# Fitting a nanobody to a bacterial DUF1203 protein

A glutamate carries its negative charge on a strand of our target, a bacterial DUF1203 domain-containing protein. That strand shares the binding site with a helical stretch rich in nonpolar side chains. Every structure and binding verdict here comes from computation, with nothing measured.

The target sequence: MSRYRIAGLSPEPFATLGALDDASLRAHGMRRIVADSPNGYPCRISLADATPGDSVLLLTFEHHPCDGPYRSSGPIYVREGATAASYDDALPAFLRTRTLSLRAYDADGWMRGARVAAGAEADAALAELLDDPDTTEVHAHNARTGCFMCRIDRV

The starting nanobody: QVKLEESGGGLVQAGGSLRLSCAASERDSRIYDMAWFRQAPGAEREFVAVILSKDGSTYYADSVKGRFTISRDNAKVTVYLQMNNLKREDTAVYFCAVLVISRKGSALNIKMYWGQGTQVTVSS

The predicted pose of the binder on its target:
Amino acid sequence: MSRYRIAGLSPEPFATLGALDDASLRAHGMRRIVADSPNGYPCRISLADATPGDSVLLLTFEHHPCDGPYRSSGPIYVREGATAASYDDALPAFLRTRTLSLRAYDADGWMRGARVAAGAEADAALAELLDDPDTTEVHAHNARTGCFMCRIDRV
Amino acid sequence: QVKLEESGGGLVQAGGSLRLSCAASERDSRIYDMAWFRQAPGAEREFVAVILSKDGSTYYADSVKGRFTISRDNAKVTVYLQMNNLKREDTAVYFCAVLVISRKGSALNIKMYWGQGTQVTVSS
Repeated sequence: MSRYRIAGLSPEPFATLGALDDASLRAHGMRRIVADSPNGYPCRISLADATPGDSVLLLTFEHHPCDGPYRSSGPIYVREGATAASYDDALPAFLRTRTLSLRAYDADGWMRGARVAAGAEADAALAELLDDPDTTEVHAHNARTGCFMCRIDRV
Repeated sequence: QVKLEESGGGLVQAGGSLRLSCAASERDSRIYDMAWFRQAPGAEREFVAVILSKDGSTYYADSVKGRFTISRDNAKVTVYLQMNNLKREDTAVYFCAVLVISRKGSALNIKMYWGQGTQVTVSS
């Protein structure tokens, strides 16, 4: 019966970085890309795939910034102009089209459990992970590529 | 932790000018990337301008290019936004912000610290 919330990344830092020219973006290790397919550019702000023609930023982002051995980072896309999505007790649709690696962490960032699930089965897998009362958040990753998709916070 | 204090907001007629100031609390002598955002009633907070700490380069939202100028004092603790040729759509609460980017190899950790905001109202 655990409740949870999913929020996209805050857009303001990326709006600031998106204002920079390409040379300055490259100096930050970022690239601006025009999306060329409907399914290849999942935005971590809107929690939805970008549409062909959309401008996206690609960067290596520290999605698990803890002091322990589970600290991790990886590539993400963010769509320029995106508004942060928010979901209460619901999963964004862009998870349902993917096989997911769900990784449960406690308040200190240590792993409590993990599940691999098809997106259609993700509700059940998440419920099992949240049965552990020490789990404070779950991270969804695309199982095929390993890329971070979103953070799921217990409320 | 950086504390930010904005000033200079107020009521101005369309076509007029205002200058906003933002003072950062001084914990040490480091310079940060500093930005202005604004939020109109019922709207999302939107980017206005940024000045980079490294080289002082400035960047602007398309809606304000040519009308607004961001600058920073030599003491590195105050950022300004000179707003000229103000329009009704410039009416908003203006927020000062500091952007802090930390790196571990190529990985970015990105944080933003916000001021409390100052109201700008443009009337006809």

Numbering runs sequentially along each chain rather than by an antibody scheme. At the outset, the binder's framework and CDR2 cover the target's helical stretch, while CDR3 reaches both helix and strand. All replacements are in the binder, and each variant is made from, and compared with, the running best.

## Variant 1

Do p.Tyr59Val, p.Ile101Val and p.Arg103Leu tighten binding? No, predicted binding is far worse, with no reliable pose. Binder Tyr59, in CDR2, lies against target Ala19, Leu20 and Asp21 and hydrogen-bonds to Ser24. In CDR3, Ile101 meets target Leu17, and Arg103 hydrogen-bonds to the target's Ala27 backbone. All three new side chains are shorter and none can hydrogen-bond, which may explain the loss.

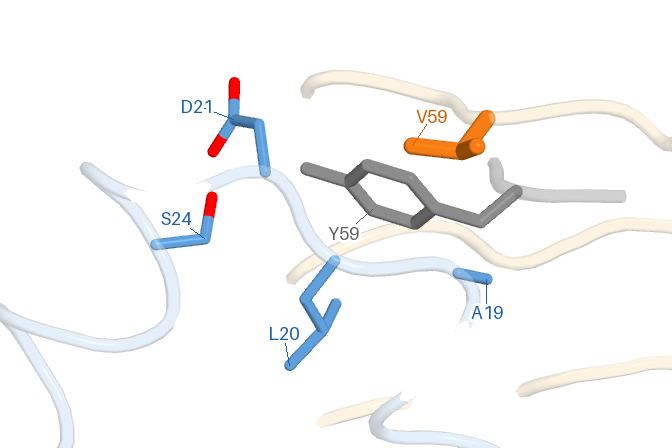
p.Tyr59Val beside target Ala19, Leu20, Asp21 and Ser24, with the old side chain gray, the new one orange and target residues blue. In every panel, a dashed line is a polar contact in that particular model; only those that persist from model to model count as bonds in the text.

## Variant 2

Suppose we swap in p.Leu52Asp, p.Leu99Phe and p.Leu108Met: an upgrade? No, a large predicted downgrade, without a trustworthy pose. Binder Leu52 covers target Leu20, a poor neighbor for a charge. Leu99 nestles against target Pro13, Thr16 and Leu17, where a ring might crowd. Leu108 touches target Met30 and Leu59 while its backbone pairs with Thr60 and Glu62. Any of the three could be responsible.

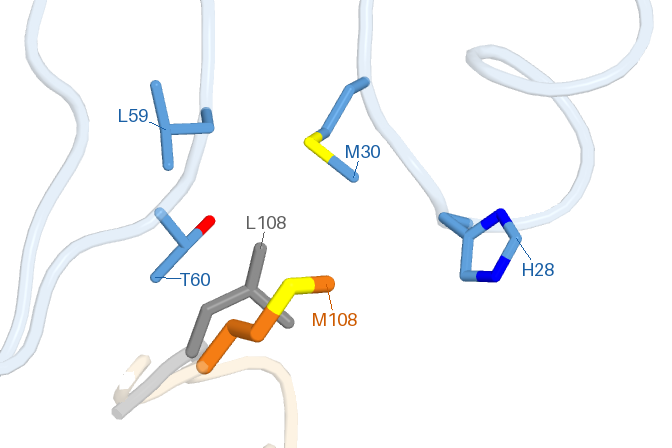
p.Leu108Met among target His28, Met30, Leu59 and Thr60.

## Variant 3

What is your call on p.Ser106Thr with p.Asn109Arg in CDR3: keep, cut or indifferent? Keep; predicted binding improves. Binder Asn109 hydrogen-bonds to target Glu62, and arginine turns that into a salt bridge, despite the positive target Arg71 nearby. Position 106 only grazes target Thr60 either way. Binder Arg45 and Ile110 also gain contacts with target Glu12 and Phe61, respectively. The charge pair is the likeliest explanation, though it is not isolated. Both replacements enter the running best.

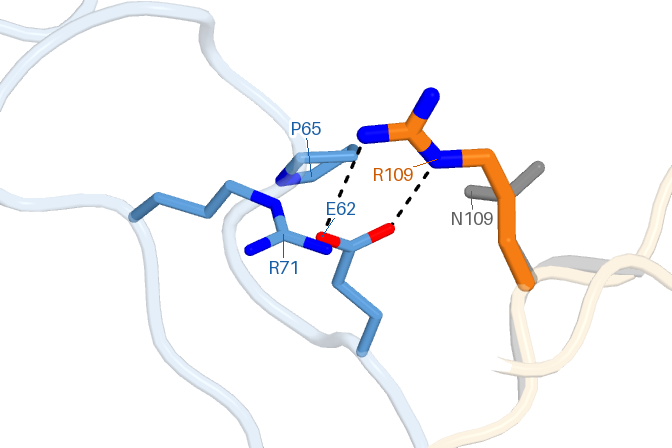
p.Asn109Arg with target Glu62, Pro65 and Arg71.

## Variant 4

Is a colleague right to expect poorer binding from p.Lys54Ile, p.Lys104Arg and p.Lys111Glu? No, the prediction is stronger binding. Binder Arg104 rests against target Arg71, where lysine only brought a like charge close; flat guanidinium groups can stack despite repulsion. Ile54 gives up a faint touch on target Ala27, position 111 has no steady contact, and packing on target Met30 and Phe61 lapses. The contacts explain the gain only partly, but all three replacements carry forward.

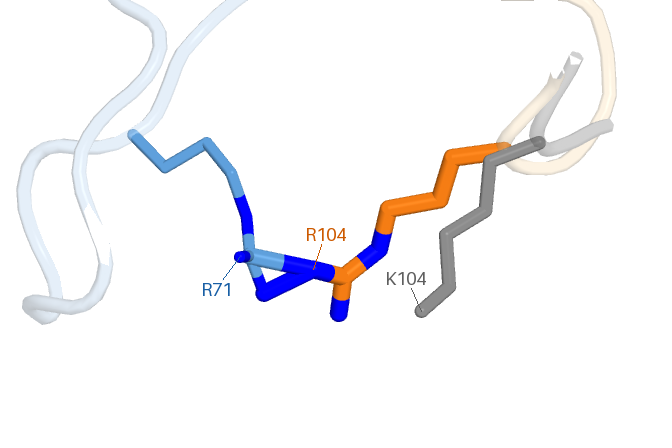
p.Lys104Arg next to target Arg71.

## Variant 5

Do p.Arg104Asn and p.Thr106Trp make the binder hold better? No, predicted binding stays about the same. Binder Asn104 lets go of target Arg71, while the broad Trp106 ring settles on target Gly29 and Thr60. A loss and a gain may cancel, or neither may matter much. The running best stands.

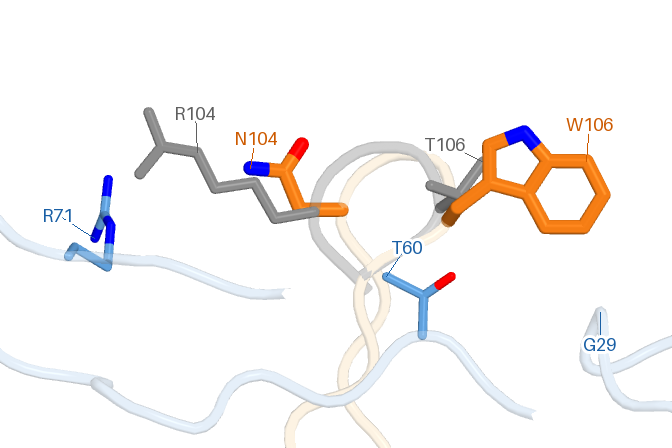
p.Arg104Asn and p.Thr106Trp near target Gly29, Thr60 and Arg71.

## Variant 6

Would p.Ser53Ala, p.Val100Ala and p.Arg103Lys be a step up? No, the prediction is more of a wash. Binder positions 53 and 100 have no steady contact before or after. Lys103 merely brushes target Ala27, His28 and Gly29, losing arginine's hydrogen bond, so that bond appears dispensable here. Nothing carries forward.

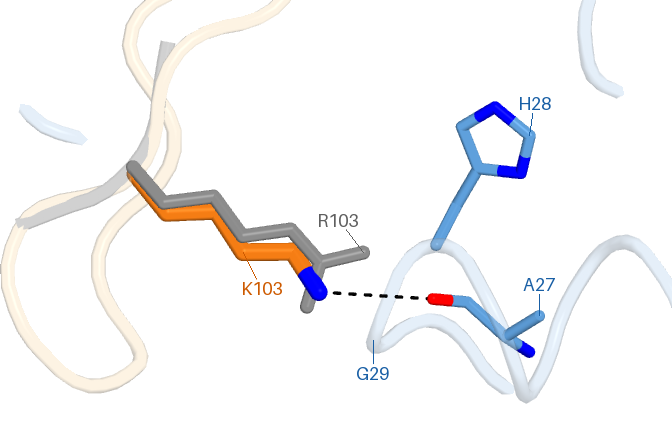
p.Arg103Lys beside target Ala27, His28 and Gly29.

## Variant 7

Keep, cut or indifferent on p.Leu108His with p.Ile110Ala? Cut; predicted binding worsens sharply, and no dependable pose emerges. Binder Leu108 leans on target Leu59, and Ile110 on target Pro13 and Phe14. Making one polar and the other tiny probably strips CDR3 of two hydrophobic anchors.

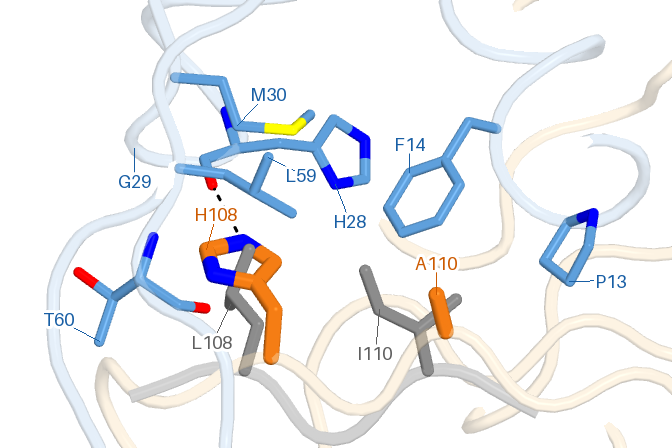
p.Leu108His and p.Ile110Ala near target Pro13, Phe14, Met30 and Leu59.

## Variant 8

A colleague suspects p.Tyr59Asp with p.Arg103Tyr weakens binding; do you agree? The prediction does, by a wide margin, and leaves the pose uncertain. Aspartate at binder position 59 removes the ring covering target Ala19 and Leu20 and could repel target Asp21. Tyr103 also replaces the arginine bonded to target Ala27, so blame cannot be divided.

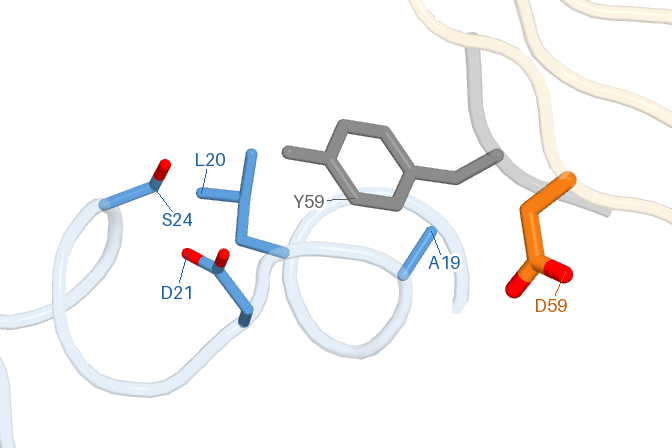
p.Tyr59Asp facing target Ala19, Leu20, Asp21 and Ser24.

## Variant 9

Do p.Leu99Gly, p.Arg103Trp and p.Ile110Lys improve binding? No, it is predicted to be much weaker, with no settled pose. Binder Leu99 and Ile110 both press on target Pro13. Glycine would leave a gap there, and lysine would bring charge toward the nonpolar target Phe14. Trp103 adds bulk near target His28, with unknown effect.

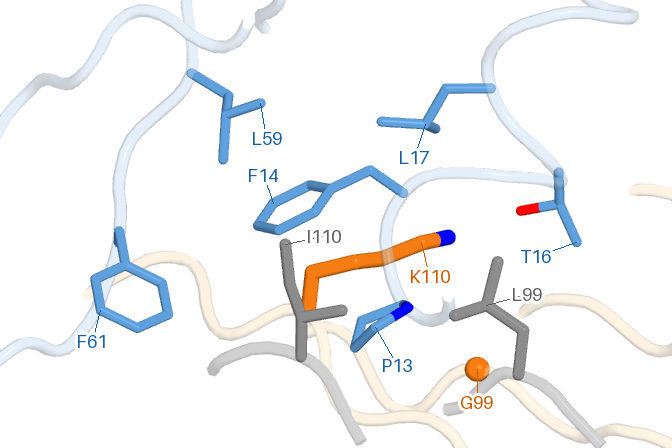
p.Ile110Lys and p.Leu99Gly around target Pro13, Phe14, Thr16 and Leu17.

## Variant 10

Imagine p.Arg103Leu together with p.Arg109His: an upgrade? No, a predicted downgrade. Binder Leu103 loses hold of target Ala27 and His28. His109 hydrogen-bonds to target Glu62 but gives up the salt bridge and the packing on Pro65. Regained contacts with target Met30 and Phe61 do not compensate. Histidine is mostly uncharged, so this fits a preference for positive charge opposite Glu62, though position 103 may contribute.

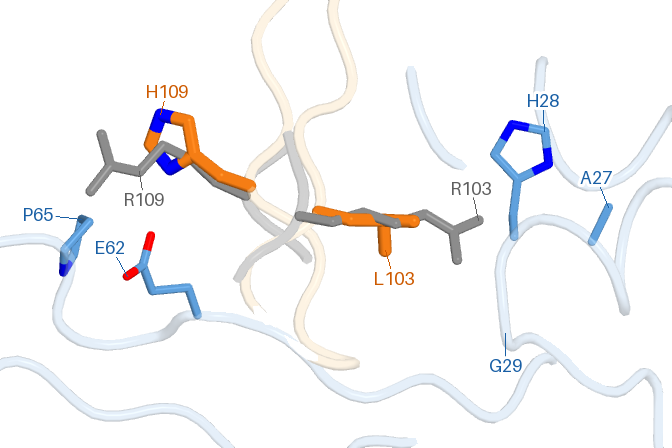
p.Arg109His and p.Arg103Leu with target Ala27, His28, Glu62 and Pro65.

## Variant 11

How would you call p.Tyr59His with p.Arg104Asp? Cut; predicted binding falls steeply. Binder His59 still covers target Ala19 and Leu20 but loses Asp21 and the hydrogen bond to Ser24. Asp104 forms a salt bridge with target Arg71, yet also sits near the negative target Glu62. A new charge pair is no guarantee: that repulsion, the shorter ring, or both may outweigh it.

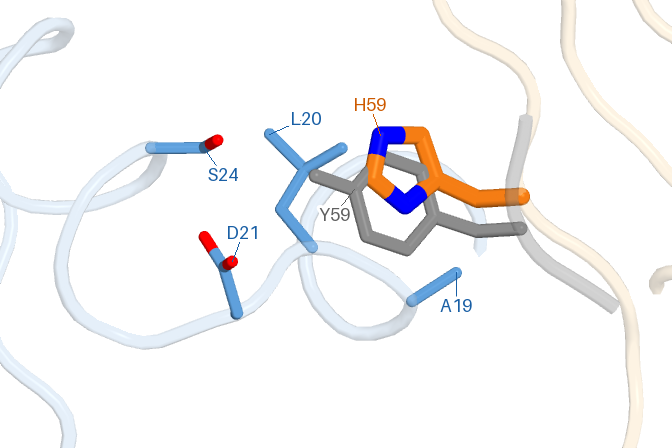
p.Tyr59His against target Ala19, Leu20, Asp21 and Ser24.

## Variant 12

Is it true, as a colleague thinks, that p.Asp33Glu with p.Leu99Val binds more poorly? Yes, far more poorly in the prediction, which finds no convincing pose. Valine may be too short to fill binder Leu99's place against target Pro13, Thr16 and Leu17. In CDR1, Asp33 just skims target His28, and the longer glutamate could also disturb the fit.

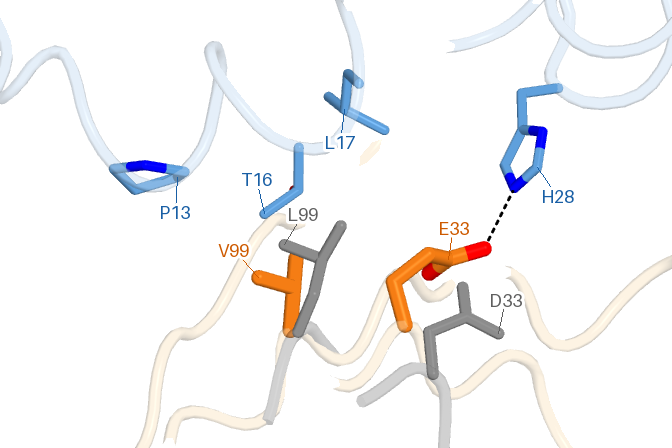
p.Leu99Val and p.Asp33Glu near target Pro13, Thr16, Leu17 and His28.

## Variant 13

Is binding better with p.Leu52Ala, p.Leu99Ile and p.Thr106Asp? No, it is predicted to be worse. Binder Ile99 keeps target Pro13 and Thr16 but misses Leu17, suggesting that branching matters even at equal size. Ala52 hardly reaches target Leu20, whereas leucine covers both it and His28. Asp106, like threonine, only grazes target Thr60. Thinner packing is the plausible cost.

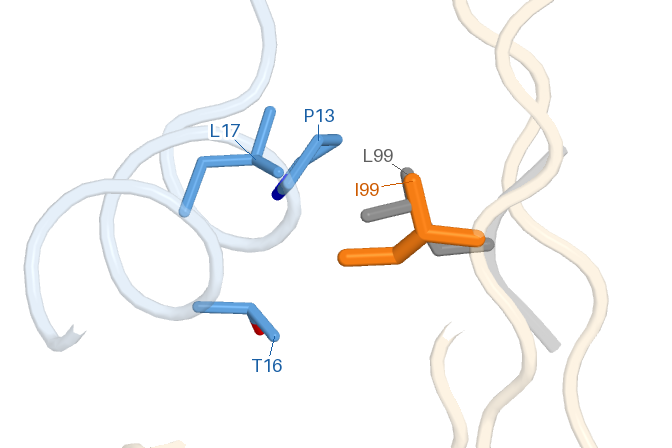
p.Leu99Ile beside target Pro13, Thr16 and Leu17.

## Variant 14

Say we bring in p.Ala35Leu, p.Leu108Lys and p.Met112Leu: any gain? No, a heavy predicted loss, and the pose is unresolved. Lys108 would put charge by the hydrophobic target Leu59. Leucine could crowd CDR1 position 35, where alanine lightly touches target Thr16, and may not reproduce binder Met112's fit on target Glu12 and Pro13.

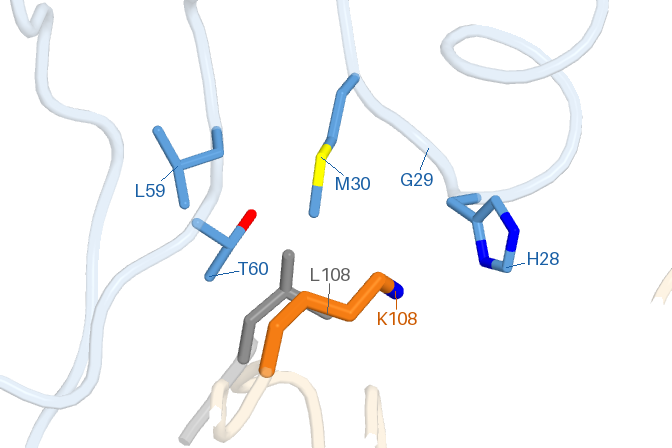
p.Leu108Lys among target His28, Gly29, Met30, Leu59 and Thr60.

## Variant 15

Should we keep p.Ala35Arg, p.Arg104Asp and p.Ala107Arg, cut them, or shrug? Cut; predicted binding is far worse, without a credible pose. Binder Ala35 lies just off target Thr16, and Ala107 just off target Thr60 and Ser73. Long, charged arginines may not fit either space. Asp104 again replaces the arginine resting on target Arg71, so it remains a suspect too.

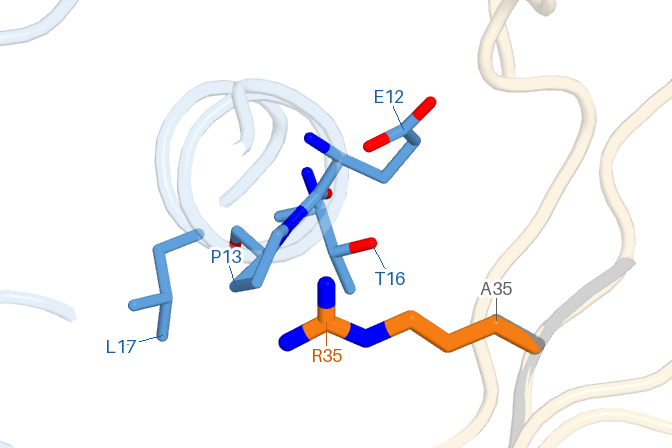
p.Ala35Arg, laid onto the earlier design's pose, near target Glu12, Pro13, Thr16 and Leu17.

## Variant 16

Would you side with a colleague who expects weaker binding from p.Thr106Ser, p.Leu108His and p.Met112Leu? The prediction backs the colleague: much weaker, with no firm pose. Ser106 restores a starting residue that scarcely touches target Thr60. Suspicion therefore falls on the polar His108 by target Leu59 and the branched Leu112 by target Pro13, both seen in earlier steep losses.

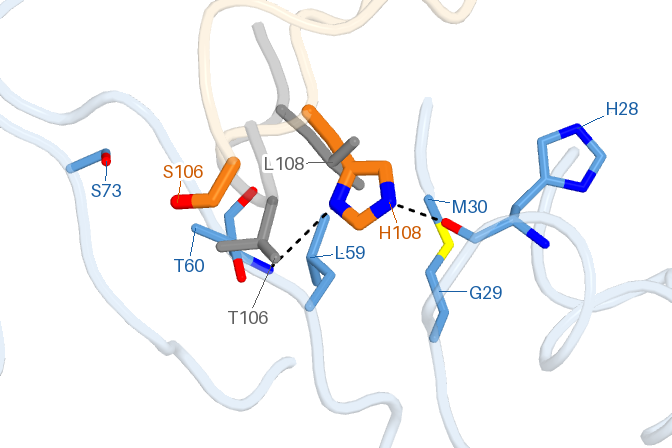
p.Leu108His and p.Thr106Ser around target Met30, Leu59, Thr60 and Ser73.

## Variant 17

Do p.Ile101Ser, p.Arg104Tyr and p.Arg109Asn strengthen binding? No, predicted binding drops a long way, and no reliable pose appears. Serine cannot match binder Ile101's nonpolar cover of target Leu17 and His28, Tyr104 changes the partner of target Arg71, and Asn109 forfeits the salt bridge to target Glu62. The starting design holds its pose with Asn109, so that reversal alone seems insufficient.

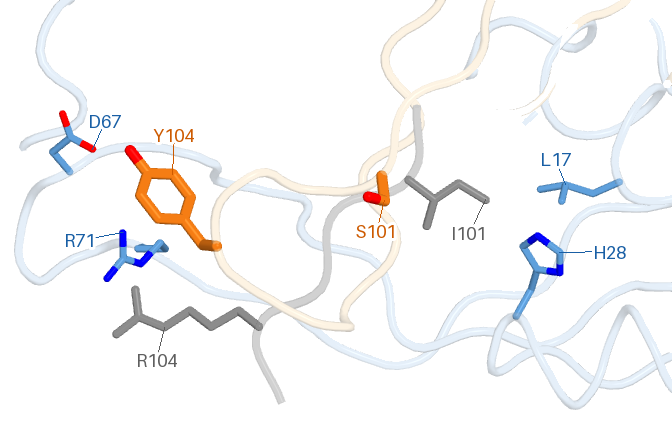
p.Arg104Tyr and p.Ile101Ser, laid onto the earlier design's pose, with target Leu17, His28, Asp67 and Arg71.

## Variant 18

Suppose we try p.Ser53Ala and p.Ser57Lys in CDR2: an upgrade? Yes, a predicted upgrade. Binder position 53 still has no steady contact, while Lys57 reaches lightly to target Asp21 and Ser24, which serine does not. Binder Leu108 also gains target Gly29. Attraction between lysine and aspartate may help, but no salt bridge appears and neither replacement is tested alone. Both carry forward.

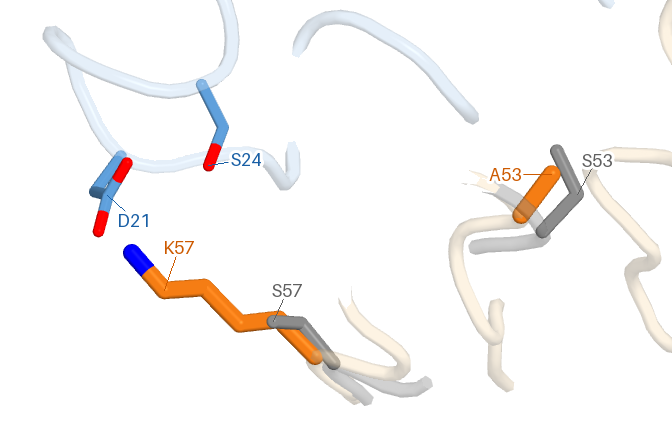
p.Ser57Lys and p.Ser53Ala near target Asp21 and Ser24.

## What this target wants

Variant 18 is the overall best, with a confidently modelled interface and predicted binding far better than at the start. It carries p.Ser53Ala, p.Lys54Ile, p.Ser57Lys, p.Lys104Arg, p.Ser106Thr, p.Asn109Arg and p.Lys111Glu.

Its sequence: QVKLEESGGGLVQAGGSLRLSCAASERDSRIYDMAWFRQAPGAEREFVAVILAIDGKTYYADSVKGRFTISRDNAKVTVYLQMNNLKREDTAVYFCAVLVISRRGTALRIEMYWGQGTQVTVSS

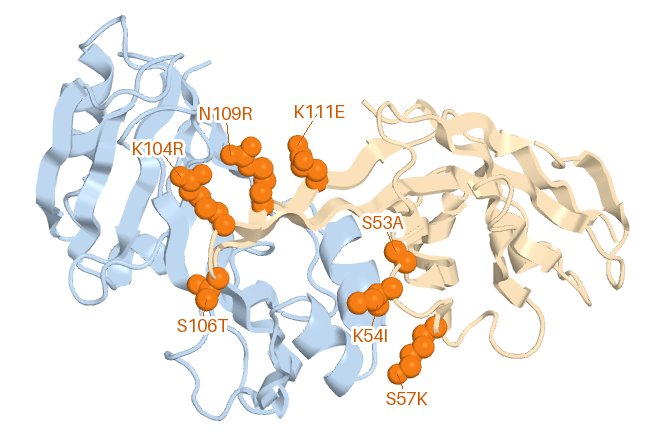
The whole final complex, with the target pale blue, the binder pale orange and side chains that differ from the start as orange spheres.

Because replacements come in groups, preferences at single positions are inferences. The predictions favor closely fitted nonpolar side chains: binder Leu99, Ile101, Ile110 and Met112 over target Pro13, Phe14 and Leu17, Leu52 on target Leu20, and Leu108 on target Leu59, with its backbone paired to the strand. Binder Tyr59 supplies both a ring for packing and a hydroxyl for hydrogen bonding near target Asp21 and Ser24. Framework Phe37, Phe47 and Trp114 also cover the helix, but are never varied.

Around that core, the predictions favor arginine at binder position 109 opposite target Glu62 and, more tentatively, lysine at 57 near target Asp21. Positions 103, 104 and 106 tolerate some change. The predictions argue against shrinking or charging the nonpolar anchors, replacing Tyr59, enlarging Ala35, or placing an acid at 104, where target Glu62 lies close by.